The starting design was a 63-residue minibinder that lay against the edge of a β-sheet in its target, immunodominant antigen B from the Terrabacteria group. All structures and effects on binding described here were computed by a predictive model, not measured.

Target sequence: MALRIFHINEAHAATQPYYNYHGYTSSQSDFILDKNFINAIKNDNFTINGYKITENSKGNDNDTIEKFDQQFYLPSKGKADGVWFQLKPGVVSKAELVKTYGKPLNKPSGTAHGNEYLYQFNEKQLRFLENNGYITEVGIHNGKS

Starting binder sequence: MKLSLEEQKRRVEEVVEEFLRRNPEVKSVNVAVKPRAIIFSIPAGVPEELEEEINAELIAIIQ

Predicted complex (target, then binder):
Amino acid sequence: MALRIFHINEAHAATQPYYNYHGYTSSQSDFILDKNFINAIKNDNFTINGYKITENSKGNDNDTIEKFDQQFYLPSKGKADGVWFQLKPGVVSKAELVKTYGKPLNKPSGTAHGNEYLYQFNEKQLRFLENNGYITEVGIHNGKS
Amino acid sequence: MKLSLEEQKRRVEEVVEEFLRRNPEVKSVNVAVKPRAIIFSIPAGVPEELEEEINAELIAIIQ
């Protein structure tokens, strides 16, 4: 039975739809290169596992929870100030990341968990960790760098 | 207890079809069903309450 709501050609990117990710991220990776994902981040239209990643004035500064395989910061009803999660390694290369996102704001350098690539879209900061040439973790949070 | 991809697709299809029936003003949505993940896109302008409702239903499918 085919999903009648699934458009064969997702090139209908002329609208700015909400982007809602549900479930585990560690078995997926290439969605971070999807223009719809990126546009959702830019337009504050991104939700993951029921949390909209946006300013969370109702949250606790040190409050964190783990839901599925993501870590949420300052979570409250339907909102979180940030999220960190792992991706399937070996899928998105650092070259593909830079081709898609452009030059990072920083000079990528080692951390305990990989080489960090920092990007900023309006009030949203994206951090990607690279290990062995591939992106392995993503952080999305509110705030300017 | 994990659902197979086929079972997940069936459950997602049921949830989305019921959502569209309840909300005829929503003409279409885009969904991609992956192993243990569902990517769901709904048109801009849909009330936040409806988005929250369908998101909760879709999250419940993934165990």
């Amino acid at each position: 039975m085919a999903l009648r709501i699934f458009h064969i050609n997702e090139a209908h990117a002329a609208t700015q739809p909400y982007y809602n990710y549900h479930g585990y991220t560690s078995s997926q990776s290439d969605f971070i290169l999807d223009k719809n994902f990126i546009n959702a981040i830019k337009n504050d239209n991104f939700t993951i596992n029921g949390y909209k990643i946006t300013e969370n004035s109702k949250g606790n500064d040190n409050d964190t929870i783990e839901k599925f395989d993501q870590q949420f910061y300052l979570p409250s009803k339907g909102k979180a100030d940030g999220v960190w999660f792992q991706l399937k390694p070996g899928v998105v290369s650092k070259a593909e990341l830079v081709k898609t996102y452009g030059k990072p704001l920083n000079k990528p350098s080692g951390t305990a968990h990989g080489n960090e690539y920092l990007y900023q879209f309006n009030e949203k900061q994206l951090r990607f960790l690279e290990n062995n040439g591939y992106i392995t973790e993503v952080g999305i949070h509110n705030g300017k760098s | 207890m994990k659902l197979s991809l086929e079972e997940q697709k069936r459950r997602v299809e049921e949830v989305v079809e019921e959502f569209l029936r309840r909300n005829p003003e929503v003409k279409s949505v885009n969904v991609a069903v992956k192993p243990r993940a569902i990517i769901f896109s709904i048109p801009a302008g849909v009330p936040e309450e409806l988005e929250e409702e369908i998101n909760a239903e879709l999250i419940a499918i993934i165990q």

The binder's second strand and the loop before it paired with the target, R36, I38, F40 and I42 forming backbone hydrogen bonds with target Y24, H22, N20 and Y18, respectively. Binder A37 and I39 rested on target tyrosines, while the binder's second helix covered target Y18, N20, H22, N49 and F68. Each variant was built on the baseline, meaning the best design so far, and compared with it.

## Variant 1: L20D

One would expect the L20D variant to bind far more weakly than the baseline. This position in the binder's first helix had no steady target contact before or after, so the contacts did not explain the loss. A charge in place of leucine may have disturbed the binder's own hydrophobic packing.

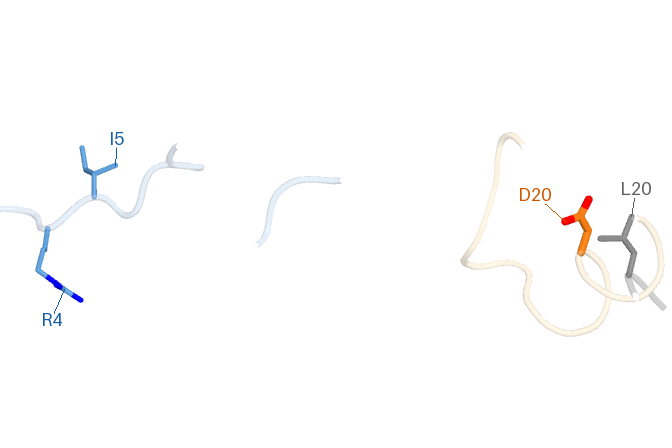
L20D is shown with target R4 and I5, with the old side chain in gray, the new one in orange and target residues in blue. In every panel, a dashed line is a polar contact in that particular model; the description keeps to bonds found in a majority of the models.

## Variant 2: E13A+V33E+Q63R

E13A+V33E+Q63R weakened predicted binding. None of these positions had steadily touched the target before. Now A13 in the first helix met target F6, and E33 in the first strand formed a backbone hydrogen bond with target A2 and a salt bridge with target R4. The binder's terminal R63 stayed free. The added contacts did not explain the decline, and no single mutation could be blamed.

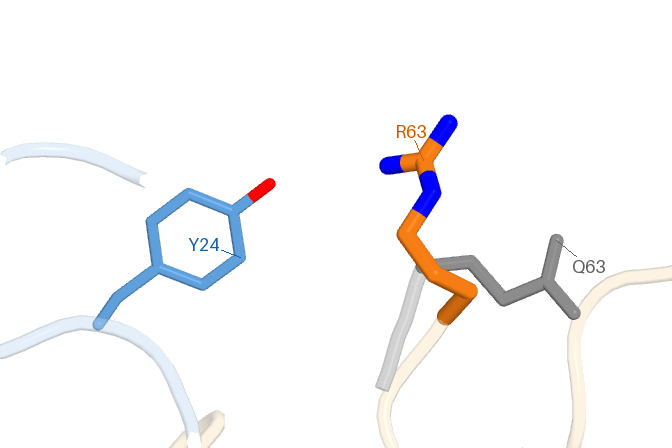
Q63R is shown with target Y24.

## Variant 3: K34E

Once K34E was in the sequence, computed affinity was lower. This first-strand residue still lay against target Q28 after the charge reversal. Elsewhere, binder I59 lost contact with target F68, which may have outweighed a new salt bridge between binder E48 and target K52.

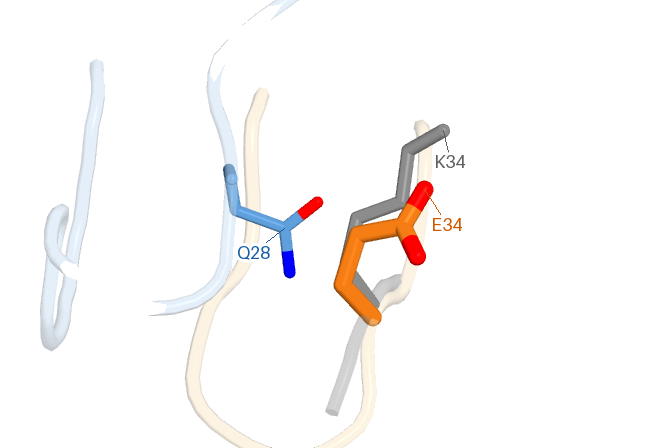
K34E is shown with target Q28.

## Variant 4: K34G+F40D+I62M

Judged against the baseline, the modelled hold of K34G+F40D+I62M was far looser. The binder docked differently: G34 only grazed the target, position 40 traded its backbone partner, target N20, for target R4, and position 62 moved from target F68 to target I8. Glycine and aspartate both suit strands poorly and may have undermined the pairing.

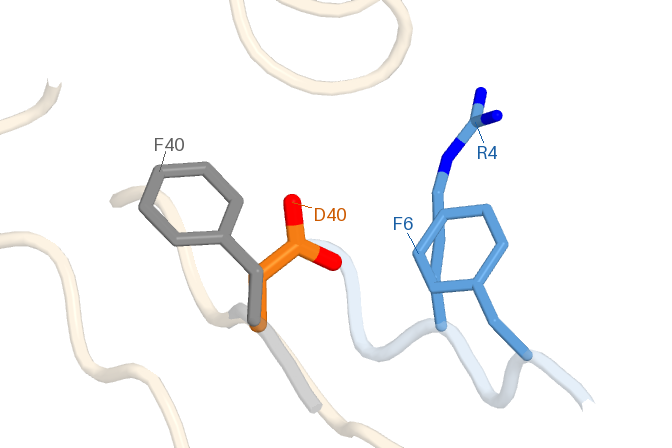
F40D is shown with target R4 and F6, with the old binder superimposed on the new pose.

## Variant 5: K9F

The K9F variant was expected to bind much more weakly than the baseline. Lysine at this first-helix position had no steady target contact, and phenylalanine merely brushed target I8 and T15 in a different pose. An added aromatic group may have favored a poorer docking arrangement.

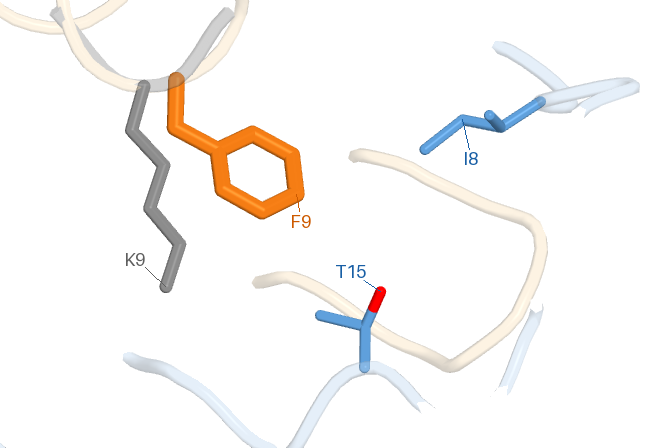
K9F is shown with target I8 and T15, with the old binder superimposed on the new pose.

## Variant 6: A32I+I38L+F40D

A32I+I38L+F40D greatly weakened predicted binding, and the binder could not be placed reliably. A32 in the first strand had made no steady contact, but I38 and F40 had paired with target H22 and N20. Disruption of that pairing was a plausible cause, although the mutations were not separated.

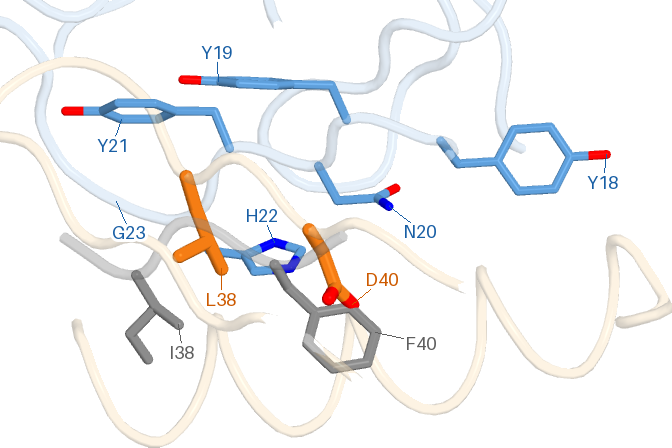
F40D and I38L are shown with target Y18 through G23, with the variant superimposed on the earlier pose.

## Variant 7: E13D+N30M+R36M

With E13D+N30M+R36M in the sequence, computed affinity was about unchanged. The pose nevertheless differed. Binder D13 hydrogen-bonded to target N20 and H22, M30 in the first strand lay on target Y19 and Y21, and position 36 switched its backbone pairing from target Y24 to target I8. This alternative offered no evident advantage, and the starting design remained the baseline.

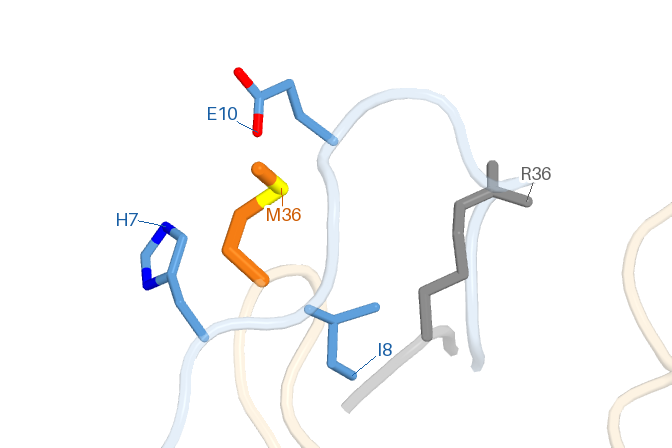
R36M is shown with target H7, I8 and E10, with the old binder superimposed on the new pose.

## Variant 8: E51V

Relative to the baseline, the E51V variant's predicted hold was firmer. In the second helix, glutamate had rested on target Y18 and hydrogen-bonded to target N20. Valine kept only the packing, suggesting that a nonpolar group beside the ring was worth more than a hydrogen bond that required partly burying a charge. Binder R36 also gained a hydrogen bond to target Y24, and binder E48 a salt bridge with target K52. E51V was carried forward.

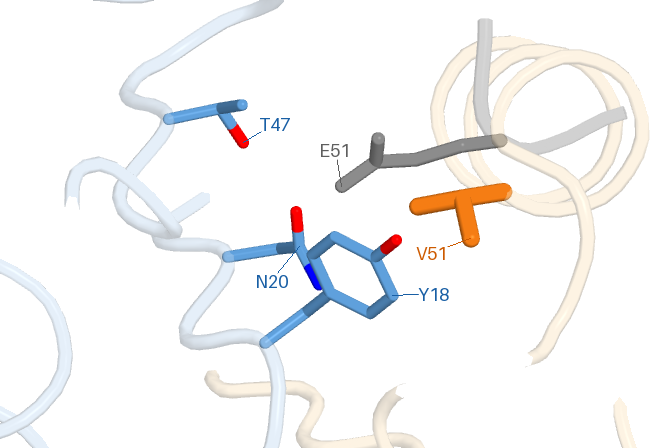
E51V is shown with target Y18, N20 and T47.

## Variant 9: S41Q

One would expect the S41Q variant to bind more tightly than the E51V baseline. Serine in the second strand had scarcely reached target Y18 and Y19. Glutamine lay against target Y19 and N36 and hydrogen-bonded to the latter, probably because its longer side chain spanned the gap. Binder A44 also gained a backbone hydrogen bond to target Y18. The baseline became E51V+S41Q.

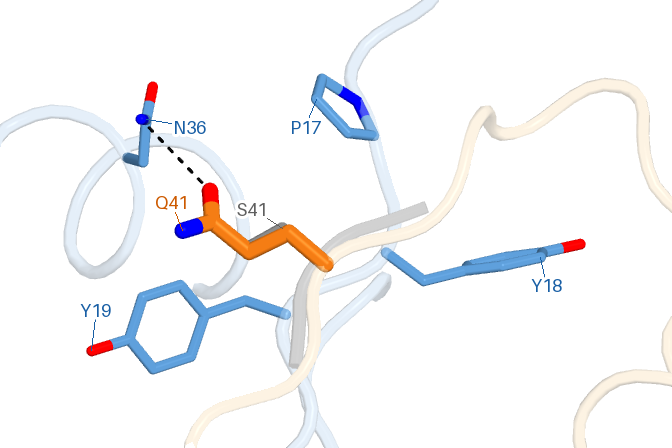
S41Q is shown with target P17, Y18, Y19 and N36.

## Variant 10: Q63F

Q63F weakened modelled binding. The terminal glutamine had only skimmed target Y24, whereas phenylalanine settled against target H22, G23 and F68. However, binder R36 and F40 each lost a hydrogen bond, and binder E48 lost its salt bridge. The new packing apparently cost more elsewhere than it supplied.

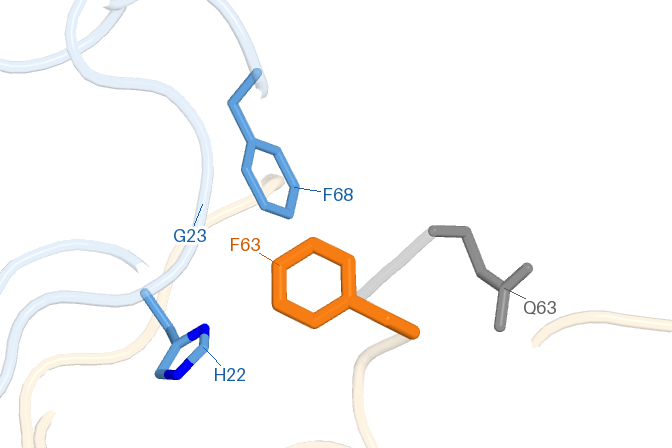
Q63F is shown with target H22, G23 and F68.

## Variant 11: R36G

Once R36G was introduced, predicted affinity was far lower. Arginine in the loop had held target Y24 through packing and hydrogen bonds. Glycine paired with target H22 instead, in a shifted pose that lost the packing of binder F40 on target N20 and the salt bridge of binder E48. Arginine may have helped keep the strands aligned.

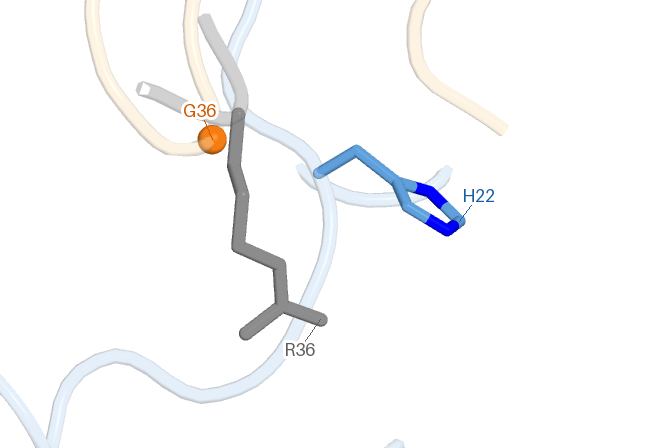
R36G is shown with target H22, with the old binder superimposed on the new pose.

## Variant 12: P43A

Compared with the baseline, the P43A variant had a looser computed hold. Just beyond the second strand, proline had lightly touched target P17 and Y18, and alanine made equally faint contact with target A14 and T15. Binder Q41 lost its packing against target N36, suggesting that proline's rigidity had helped position the strand.

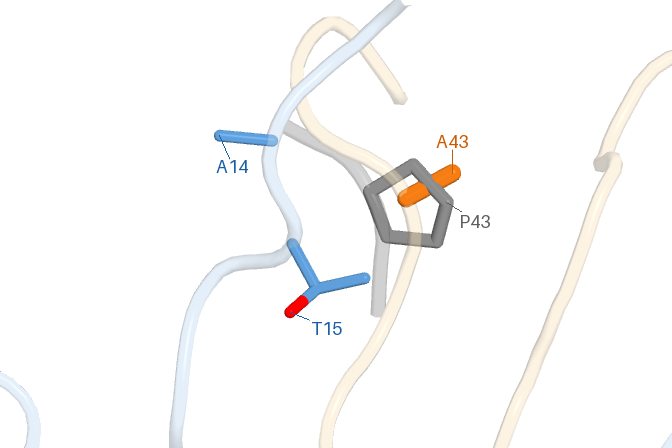
P43A is shown with target A14 and T15, with the old binder superimposed on the new pose.

## Variant 13: P35N+I39Y+I42M

The P35N+I39Y+I42M variant was expected to bind far more weakly than the baseline. In a different pose, position 39 left target Y19 and Y21 for target I5, position 42 lost its pairing with target Y18, and loop position 35 grazed target T15 instead of Q28. Replacing strand-favoring isoleucines and a rigid proline together may have loosened the binding edge.

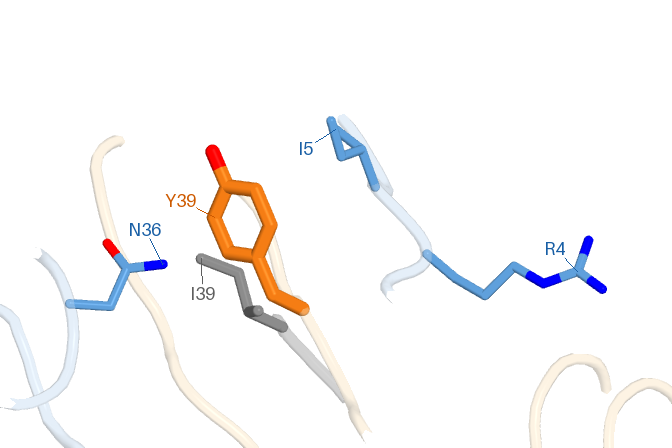
I39Y is shown with target R4, I5 and N36, with the old binder superimposed on the new pose.

## Variant 14: V51L

V51L had essentially no effect on predicted binding. Leucine covered target Y18 as valine had, although binder A44 lost its backbone hydrogen bond to that residue. The site seemed to accept either aliphatic side chain, and valine was retained.

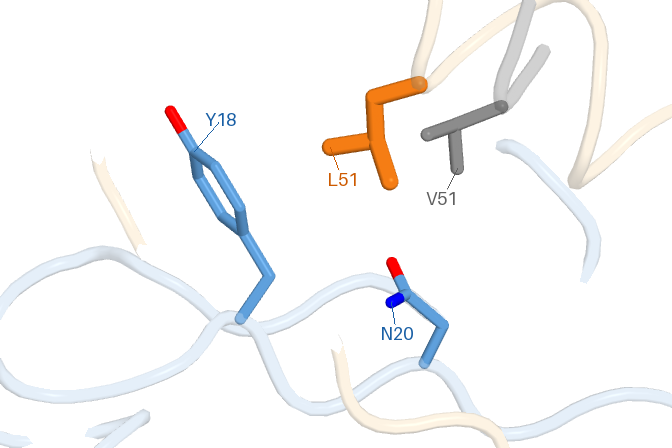
V51L is shown with target Y18 and N20.

## Variant 15: A37L+F40Y+L58F

With A37L+F40Y+L58F in place, modelled affinity was much lower. Position 37 moved from target Y21 to Y19, and position 40 from target N20 to Y18. In the second helix, position 58 left target H22 and hardly reached target N20. The combined bulk may have forced this change of strand register.

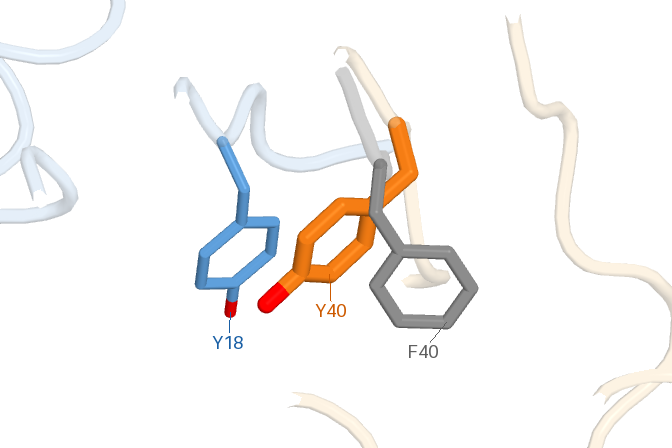
F40Y is shown with target Y18, with the old binder superimposed on the new pose.

## Variant 16: I39W+I59L+Q63N

Judged against the baseline, the predicted hold of I39W+I59L+Q63N was far looser. W39 kept target Y19 and Y21, hydrogen-bonded to the former and reached target Q28 and F31. But L59 lost target N49 and F68, and N63 made no steady contact. The pose shifted, and binder F40, A44 and E48 lost polar interactions. These losses apparently outweighed the tryptophan's wider reach.

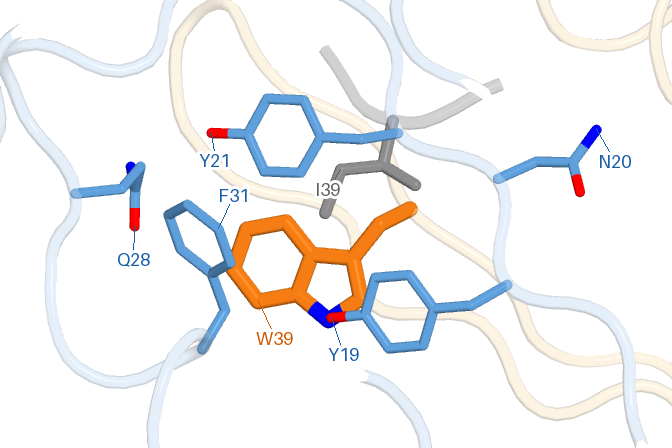
I39W is shown with target Y19, N20, Y21, Q28 and F31.

## Variant 17: A44V

One would expect the A44V variant to bind about as tightly as the baseline. This loop position exchanged a backbone hydrogen bond to target Y18 for packing against target Q16 and P17. The trade seemed even, and alanine was kept.

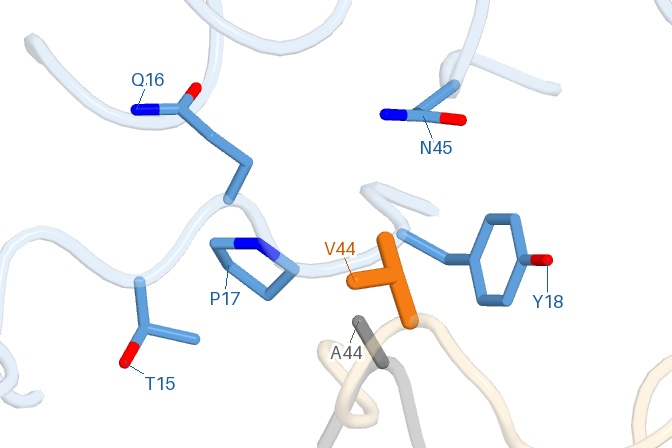
A44V is shown with target T15, Q16, P17, Y18 and N45.

## Variant 18: K34Y+I62W+Q63L

K34Y+I62W+Q63L sharply weakened computed binding. Neither Y34 nor L63 touched the target steadily. Binder I62 had covered target H22, G23, Y24 and F68, whereas W62 lay over target N20, Y21 and H22. Binder I38 and F40 lost their packing there, so crowding by tryptophan was a possible cause, though it was not tested alone.

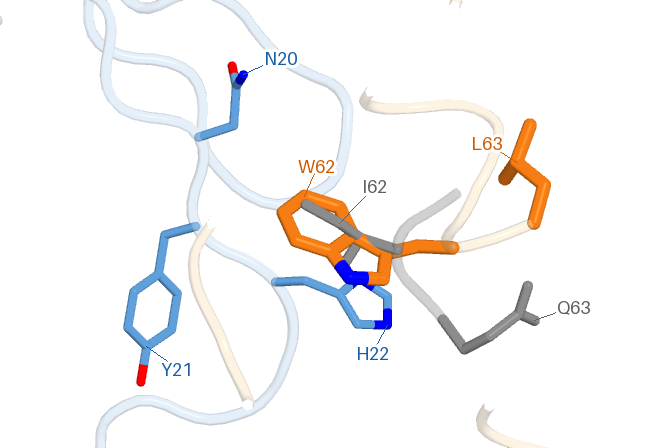
I62W and Q63L are shown with target N20, Y21 and H22, with the old binder superimposed on the new pose.

## Variant 19: F40S+P47Y+I62L

Once F40S+P47Y+I62L was in the sequence, predicted affinity was higher. S40 gave up packing on target N20 but kept the backbone pairing and hydrogen-bonded to target H22, a bond that binder N55 lost. L62 retained target H22 and F68 while releasing target G23 and Y24. In the loop, where P47 had made no steady contact, Y47 lay against target A11 and A13.

Nearby, binder G45 and E48 gained backbone pairing with target A14 and H12. This extension of the interface may have outweighed hydrogen bonds lost by binder R36 and A44, but no mutation could be credited alone. All three were carried forward.

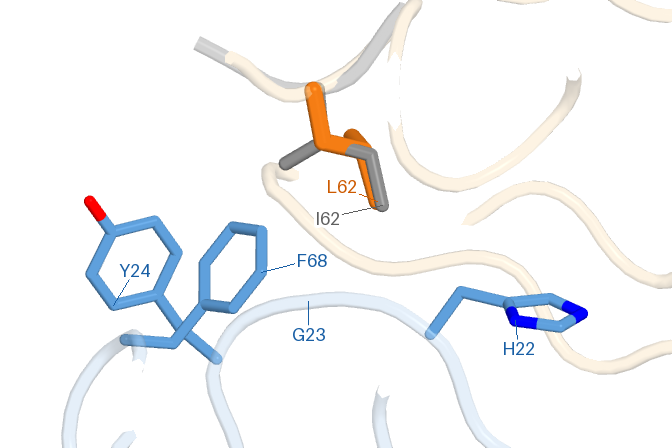
I62L is shown with target H22, G23, Y24 and F68.

## The resulting design

The best design overall was F40S+S41Q+P47Y+E51V+I62L. It was predicted to bind far better than the start, with a confidently modelled interface.

Final binder sequence: MKLSLEEQKRRVEEVVEEFLRRNPEVKSVNVAVKPRAIISQIPAGVYEELVEEINAELIAILQ

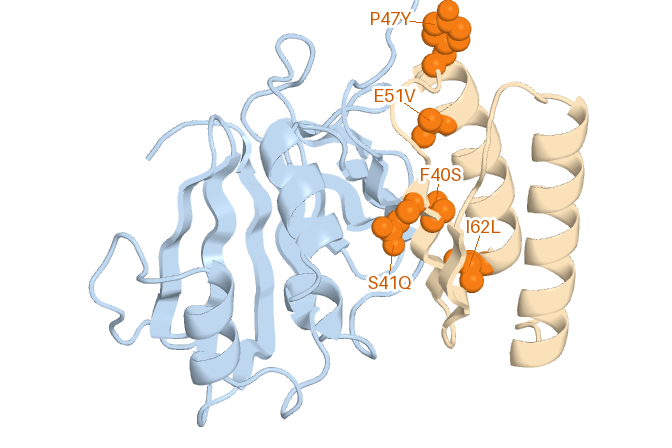
The final complex is shown with the target in pale blue, the binder in pale orange and the side chains that differ from the start as orange spheres.

The predictions favored a binder whose positions 36, 38, 40 and 42 paired with the backbone of target Y24, H22, N20 and Y18. The preferred strand had alanine at 37, isoleucines at 38, 39 and 42 against the target's rings, and a glutamine at 41 long enough to reach target N36. At its ends, arginine did better than glycine at 36, and proline better than alanine at 43. Position 40 did not require a ring, since serine served in combination with Y47 and L62, in a design whose loop also engaged target A11 through Q16.

On the binder's second helix, the predictions favored an aliphatic residue at 51 against target Y18. The best design also kept N55 for hydrogen bonding, E48 opposite target K52, and medium-sized aliphatic residues at 58, 59 and 62 over the patch formed by target H22 and F68.

The changes to avoid were aspartate at binder position 20, glutamate at 34 and phenylalanine at 9 or 63. Aspartate at 40 and bulkier residues at 37, 39, 40, 58 or 62 were also disfavored, although they were tried only in combinations. In general, added contacts went with better predicted binding only when the strand pairing stayed in register.